The target, a DUF211 domain-containing protein from the TACK group: MSSRGTVIKKVVLDVLKPLEPSIIEMASRLASISHVNNVIITSVEIDRSTESVKISIEGDDIDMDKIKTAIEELGAVIHSVDEVTSAKRKKTLT

The starting nanobody, numbered sequentially like the target: QVQLVESGGGLVQVGGSLRLSCVVSGSVSNLGAMGWYRQAPGKRREMVADILRSGRTYYAGSVKGRFTISRDNAKKTSYLQMNNVKPEDTGVYYCRLLSRRQYWGQGTQVTVSS

Structure prediction before any mutation:
């Protein structure tokens, strides 16, 4: 029996964060995680204490547990996973 | 300095109701988002409900329609009304305040018995 593995190539998250760290620092920290190639953080709403952001993460083989842990260590919470792109693990094209 | 004190935990029958409260005391310049999390033995702490300063609410899918989060800013208090509880709701419930930084309570045990 052959089972083809899949990998997560992209996720888009709805995240509530404290004002610190900034989205610049948060993006840098998330981009340093293995298999992450690209991080885009869009500020959606900000108040005196917190900031709601959309976080788009692209990579080769994203480890969602590492992503969740990193976000939580920065004091933020994931409210929803809004988009996921999965693909077959690339082995042989021809 | 800043303290979060949960109350209202305990033993509740399946299908029953329980109300958790969390009071924020100490110096905090701005009450931001207030939330409730839970942790079952051997599992990762998970978000149950969150209520933003604006009043906007978020719920984990497993509790939507059964749990309601609310807040009373004058009393610096958040509430979690737990209705129609199930065995899988058993765990330690933590309140959380997200302001300029994150603050956590010490947790209150909720045990759902059949």
């Amino acid at each position: 029996m052959s089972s083809r593995g899949t990998v997560i190539k992209k996720v888009v998250l709805d995240v509530l964060k404290p004002l610190e760290p900034s989205i610049i620092e948060m993006a840098s920290r998330l981009a340093s995680i293995s298999h992450v190639n690209n991080v885009i953080i869009t500020s959606v709403e900000i108040d005196r204490s917190t900031e709601s952001v959309k976080i788009s993460i692209e990579g080769d083989d994203i480890d969602m547990d590492k992503i969740k842990t990193a976000i939580e260590e920065l004091g933020a919470v994931i409210h929803s996973v809004d988009e996921v792109t999965s693909a077959k693990r690339k082995k042989t094209l021809t | 300095q800043v303290q979060l004190v949960e109350s209202g935990g305990g033993l509740v029958q399946v299908g029953g109701s329980l109300r958790l409260s969390c009071v924020v005391s100490g110096s905090v310049s701005n009450l931001g988002a207030m939330g409730w999390y839970r942790q079952a033995p051997g599992k990762r702490r998970e978000m149950v409900a969150d209520i933003l300063r604006s009043g906007r609410t978020y719920y984990a899918g497993s509790v939507k329609g059964r749990f309601t989060i609310s807040r009373d800013n004058a009393k610096k208090t958040s509430y979690l009304q737990m209705n129609n509880v199930k065995p899988e709701d058993t765990g330690v419930y933590y309140c959380r305040l997200l302001s300029r930084r994150q603050y956590w309570g010490q947790g209150t045990q909720v045990t759902v018995s059949s």

The site combined target strand residues L16, V77 and H79 with loops around P18 and S49 and a helix bearing T69 and E72. The binder met it with its CDRs and part of its framework. All structures and binding effects here were computed rather than measured.

## L98->F

Binder L98, in CDR3, lay against target L16, K17, P18 and T50. Introducing phenylalanine raised the predicted affinity, and this mutant became the incumbent, the design to beat. The ring traded target K17 for V77, probably spanning more of the hydrophobic patch.

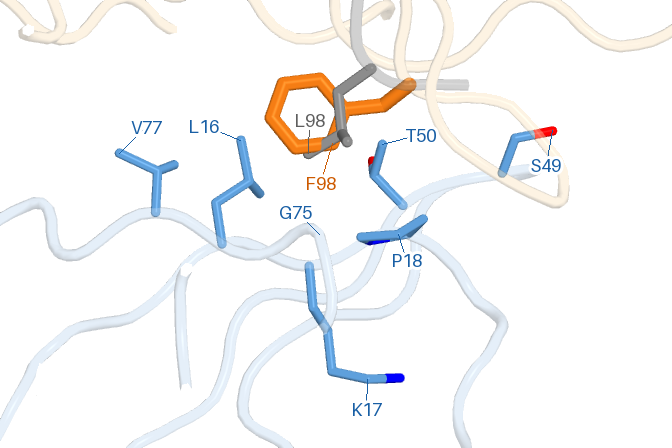
L98->F (old side chain gray, new orange) among target L16, P18, T50 and V77 (blue). These views use one predicted model apiece and draw its polar contacts as dashes; the text counts only contacts that most of the models share.

## S99->V

Neighbouring S99 only brushed target P18, L19 and S49. Valine was predicted to make the binder less potent and was dropped. It grazed S49 alone; a branched, nonpolar group may have suited this polar edge poorly.

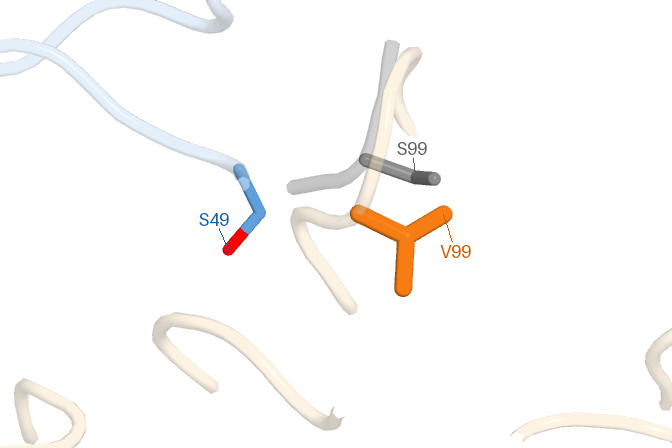
S99->V beside target S49.

## A33->V

In CDR1, A33 rested on target T50. Valine weakened the modelled interface, so alanine stayed. Valine also reached target L16, but binder F98 lost target V77, suggesting that the added bulk crowded the ring.

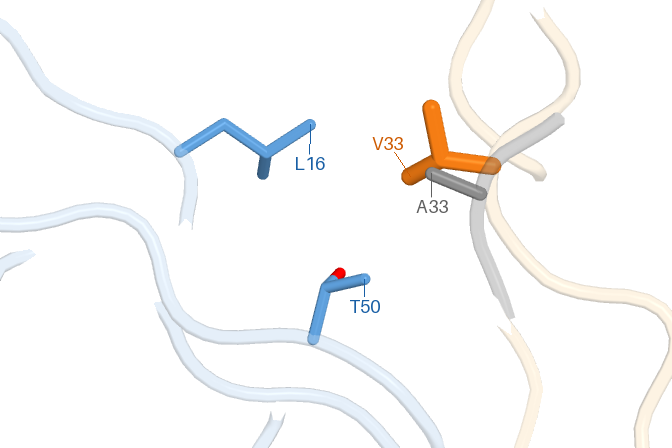
A33->V with target L16 and T50.

## S99->N

Asparagine next replaced S99, at the fringe of target P18, L19 and S49. Predicted affinity held level, and the incumbent stood. N99 hydrogen-bonded to target S49, perhaps merely replacing a bond to water.

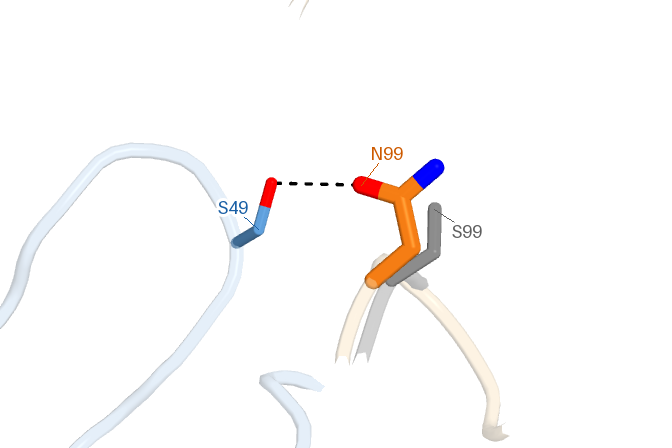
S99->N beside target S49.

## R101->G

R101 in CDR3 made glancing contact with target P18. With glycine, the binder was predicted to be about equally potent, and the incumbent remained. G101 still skimmed P18, so the side chain seemed dispensable. Elsewhere, binder R53 escaped the like charge of target R48 while F98 lost target V77, possibly offsetting effects.

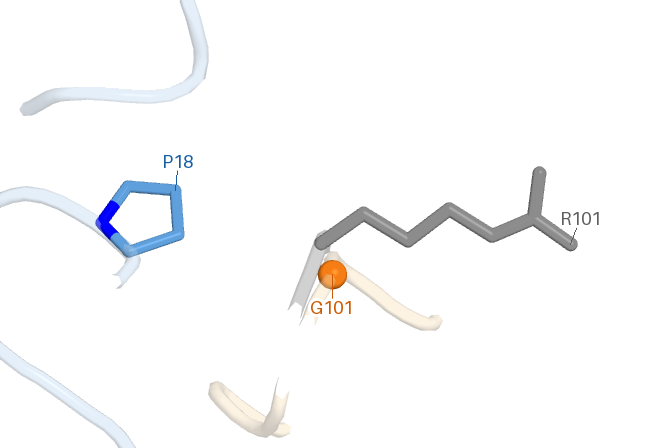
R101->G near target P18.

## Y58->W

Y58 in CDR2 leaned on target H79. Tryptophan strengthened the modelled interface and joined F98 in the incumbent. The larger indole covered target L16 and H79 and hydrogen-bonded to H79. It may also have seated the loops better, since binder A33 and S54 gained backbone hydrogen bonds to target T50 and D47, respectively.

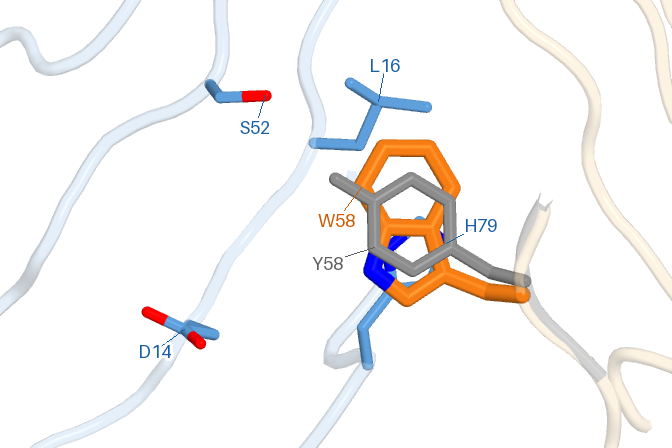
Y58->W with target L16 and H79.

## L31->D/G32->Y

In CDR1, L31 and G32 lightly touched target R48 and S49, with G32 also near D47 and T50. Introducing the pair sharply lowered predicted affinity, and neither was kept. D31 met target R48 but approached the like charge of D47, while Y32 only grazed S49. Binder A33 left target T50 for S49, and binder N30 lost its backbone bond to S49. Repulsion, bulk in place of glycine, or both could have displaced the loop.

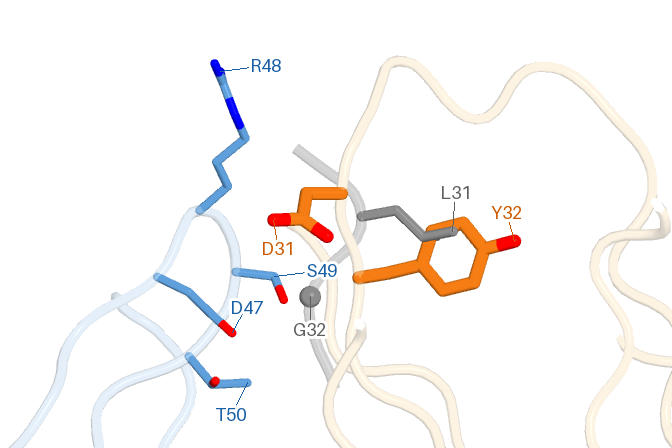
L31->D/G32->Y against target D47, R48, S49 and T50.

## D50->E

D50 in CDR2 touched target L16 and hydrogen-bonded to H79. Glutamate was predicted to bind less potently and was discarded. It kept those contacts, but binder A33 and S54 lost their bonds to target T50 and D47, even as binder N30 gained bonds to target R48 and S49. The extra methylene probably shifted the binder.

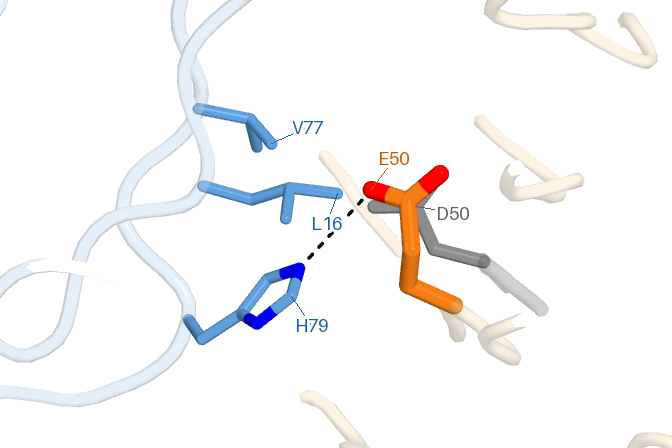
D50->E with target L16, V77 and H79.

## S54->G

S54 in CDR2 made a backbone hydrogen bond to target D47. Glycine left the modelled interface intact without displacing the incumbent. The bond survived, suggesting that the serine hydroxyl contributed little.

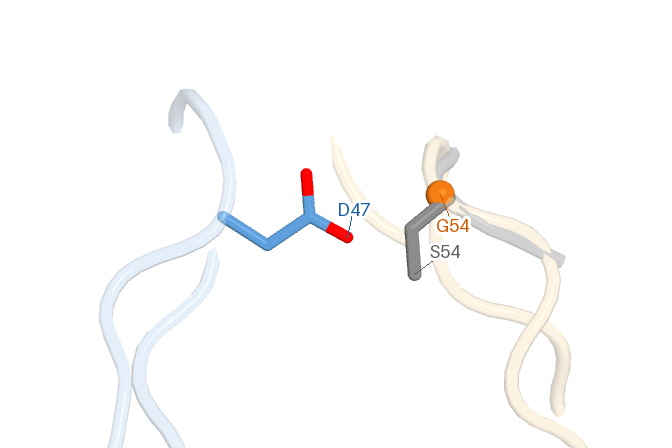
S54->G beside target D47.

## S99->V with W58 present

S99 still skirted target P18, L19 and S49 when valine was retried. The substitution lowered predicted affinity again, and serine stayed. V99 brushed only P18 and S49, presumably burying too little surface to repay the loss of a polar group.

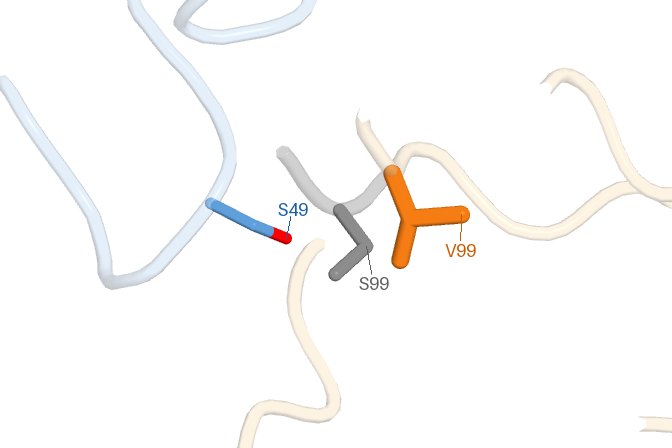
S99->V near target S49.

## F98->L

This reversion removed the ring that now contacted target L16, K17, P18, T50 and V77. The mutant was predicted to be far less potent, so F98 remained. Leucine kept all but V77, while binder A33 lost target T50 and binder R53 lost its backbone bond to target D47. The ring apparently helped position the other loops too.

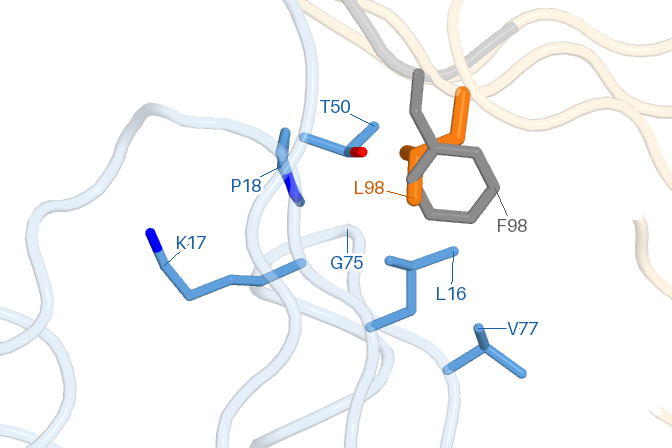
F98->L among target L16, K17, P18, T50 and V77.

## R56->G

R56 in CDR2 just reached target E45. Glycine weakened the computed interface and was rejected. It made no lasting contact, and probably gave up a useful attraction between opposite charges.

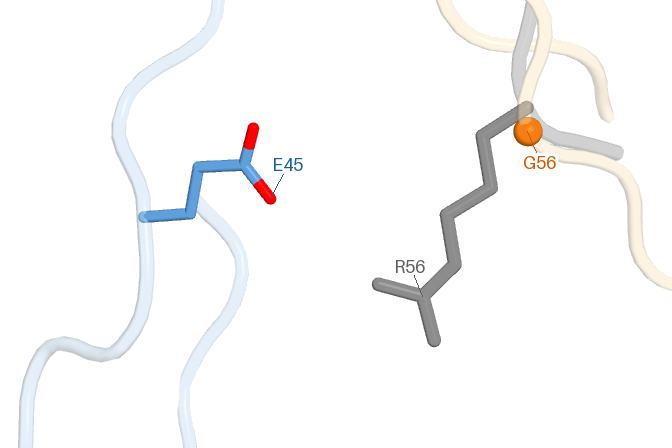
R56->G near target E45.

## S54->N

Asparagine replaced S54, whose backbone bonded to target D47. Introducing it lowered predicted affinity, leaving the incumbent in place. N54 bonded to target E45 instead, seemingly a poor trade when nothing preserved contact with D47.

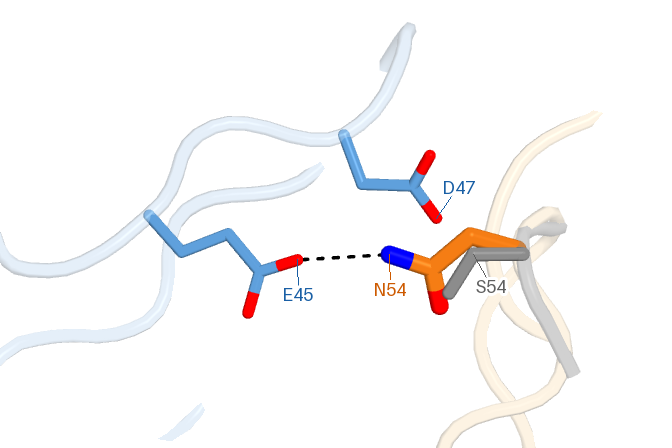
S54->N with target E45 and D47.

## W58->L

W58 lay across target L16 and H79, hydrogen-bonding to the latter. Leucine was predicted to make the binder far less potent and was not kept. The mutant could not be placed reliably on the target, so its contacts were unknown, but the result suggested a need for a broad aromatic face.

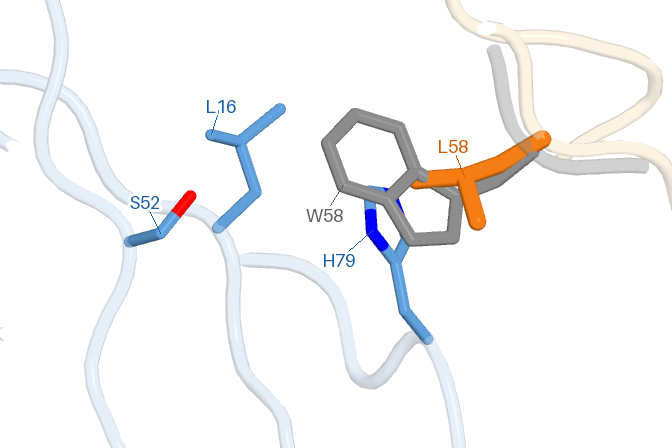
W58->L with target L16, S52 and H79.

## Q102->E

Q102 in CDR3 sat loosely by target P18 and G75. Glutamate left the modelled interface about as strong, and glutamine stayed. E102 settled against G75 but formed no salt bridge, which may explain why the charge added nothing.

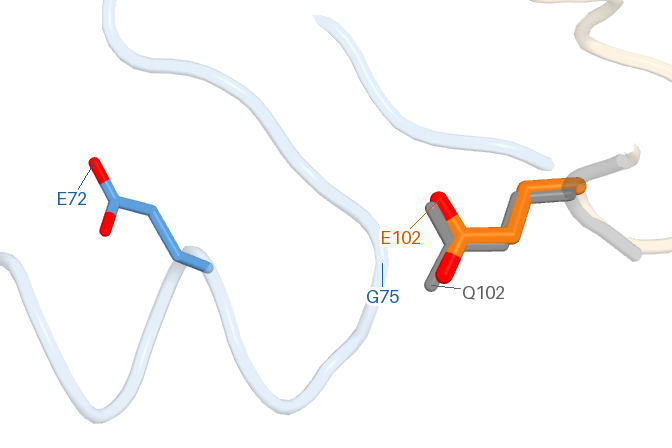
Q102->E near target E72 and G75.

## S54->H/S99->H

Histidines replaced S54, bonded to target D47, and S99, bordering target P18, L19 and S49. Together they maintained predicted affinity and were not adopted. H54 bonded to target E45 while staying against D47, unlike asparagine, and H99 remained peripheral. Binder R96 lost its bond to target G75, and F98 lost target V77. Gains and losses may have cancelled.

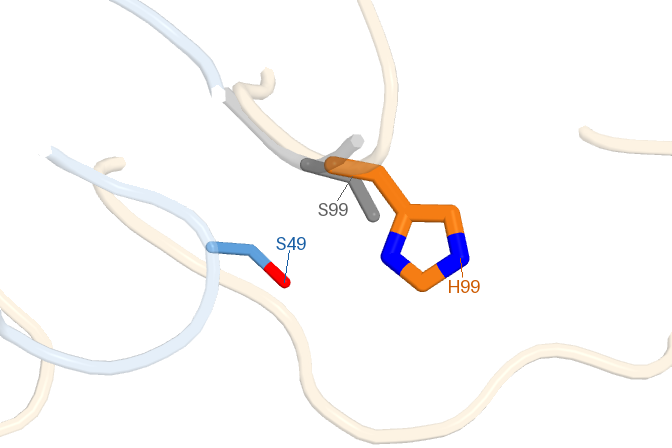
S99->H beside target S49.

## R56->F

Phenylalanine replaced R56, which lay at the edge of target E45. It weakened the modelled interface, and arginine was retained. The ring found no stable partner, and binder R53 and S54 lost their backbone bonds to target D47. With glycine also unfavorable, lost positive charge was the likeliest common cause.

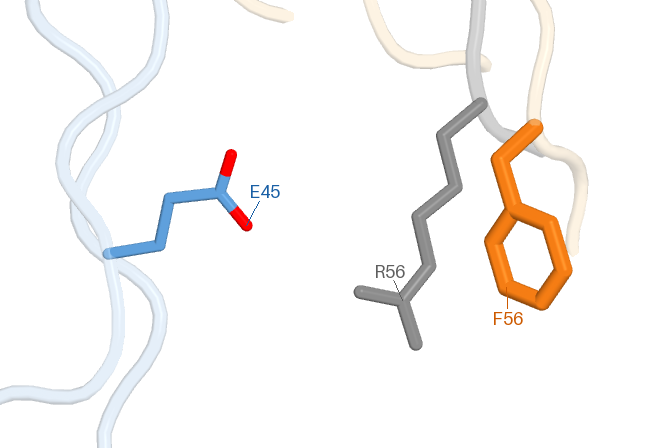
R56->F near target E45.

## N30->S/R96->Y

N30 in CDR1 made a backbone hydrogen bond to target S49, and R96 in CDR3 bonded to the backbone of target G75. The double mutant was predicted to bind far more potently and became the incumbent. S30 lay against target R48 and bonded to S49, while Y96 covered target V77; binder W58 lost its hydrogen bond to target H79. A closer loop fit and more hydrophobic burial were both plausible, but neither substitution was tested alone.

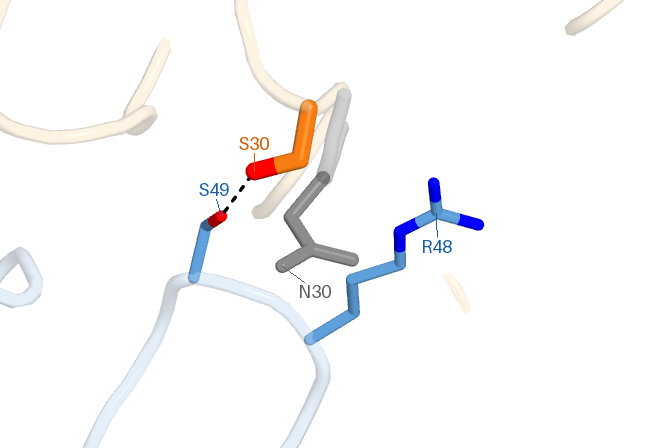
N30->S with target R48 and S49.

## What the target wanted

The best design carried N30->S/Y58->W/R96->Y/L98->F and was predicted to bind far better than the start: QVQLVESGGGLVQVGGSLRLSCVVSGSVSSLGAMGWYRQAPGKRREMVADILRSGRTWYAGSVKGRFTISRDNAKKTSYLQMNNVKPEDTGVYYCYLFSRRQYWGQGTQVTVSS

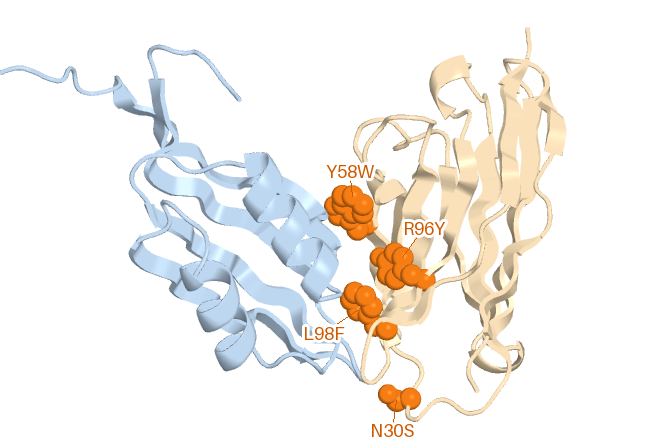
The final complex, with the target pale blue, the binder pale orange and the substituted side chains as orange spheres.

The predictions favored aromatic side chains over target L16, V77 and H79: phenylalanine at binder position 98, tryptophan at 58 and, at least alongside S30, tyrosine at 96. Around these they preferred short residues, alanine at 33 and aspartate at 50, and a residue at 54 that stayed in contact with target D47. Binder R44, R56 and R100 formed salt bridges with target E72, E45 and E20 in the final model, though of these only R56 was varied.

The predictions argued against leucine at binder positions 58 or 98, extra bulk at 33 or 50, asparagine at 54, valine at 99, loss of the charge at 56, and L31->D/G32->Y. Positions 101 and 102 tolerated the substitutions tried, and a new hydrogen bond at the rim was not by itself enough to improve predicted binding.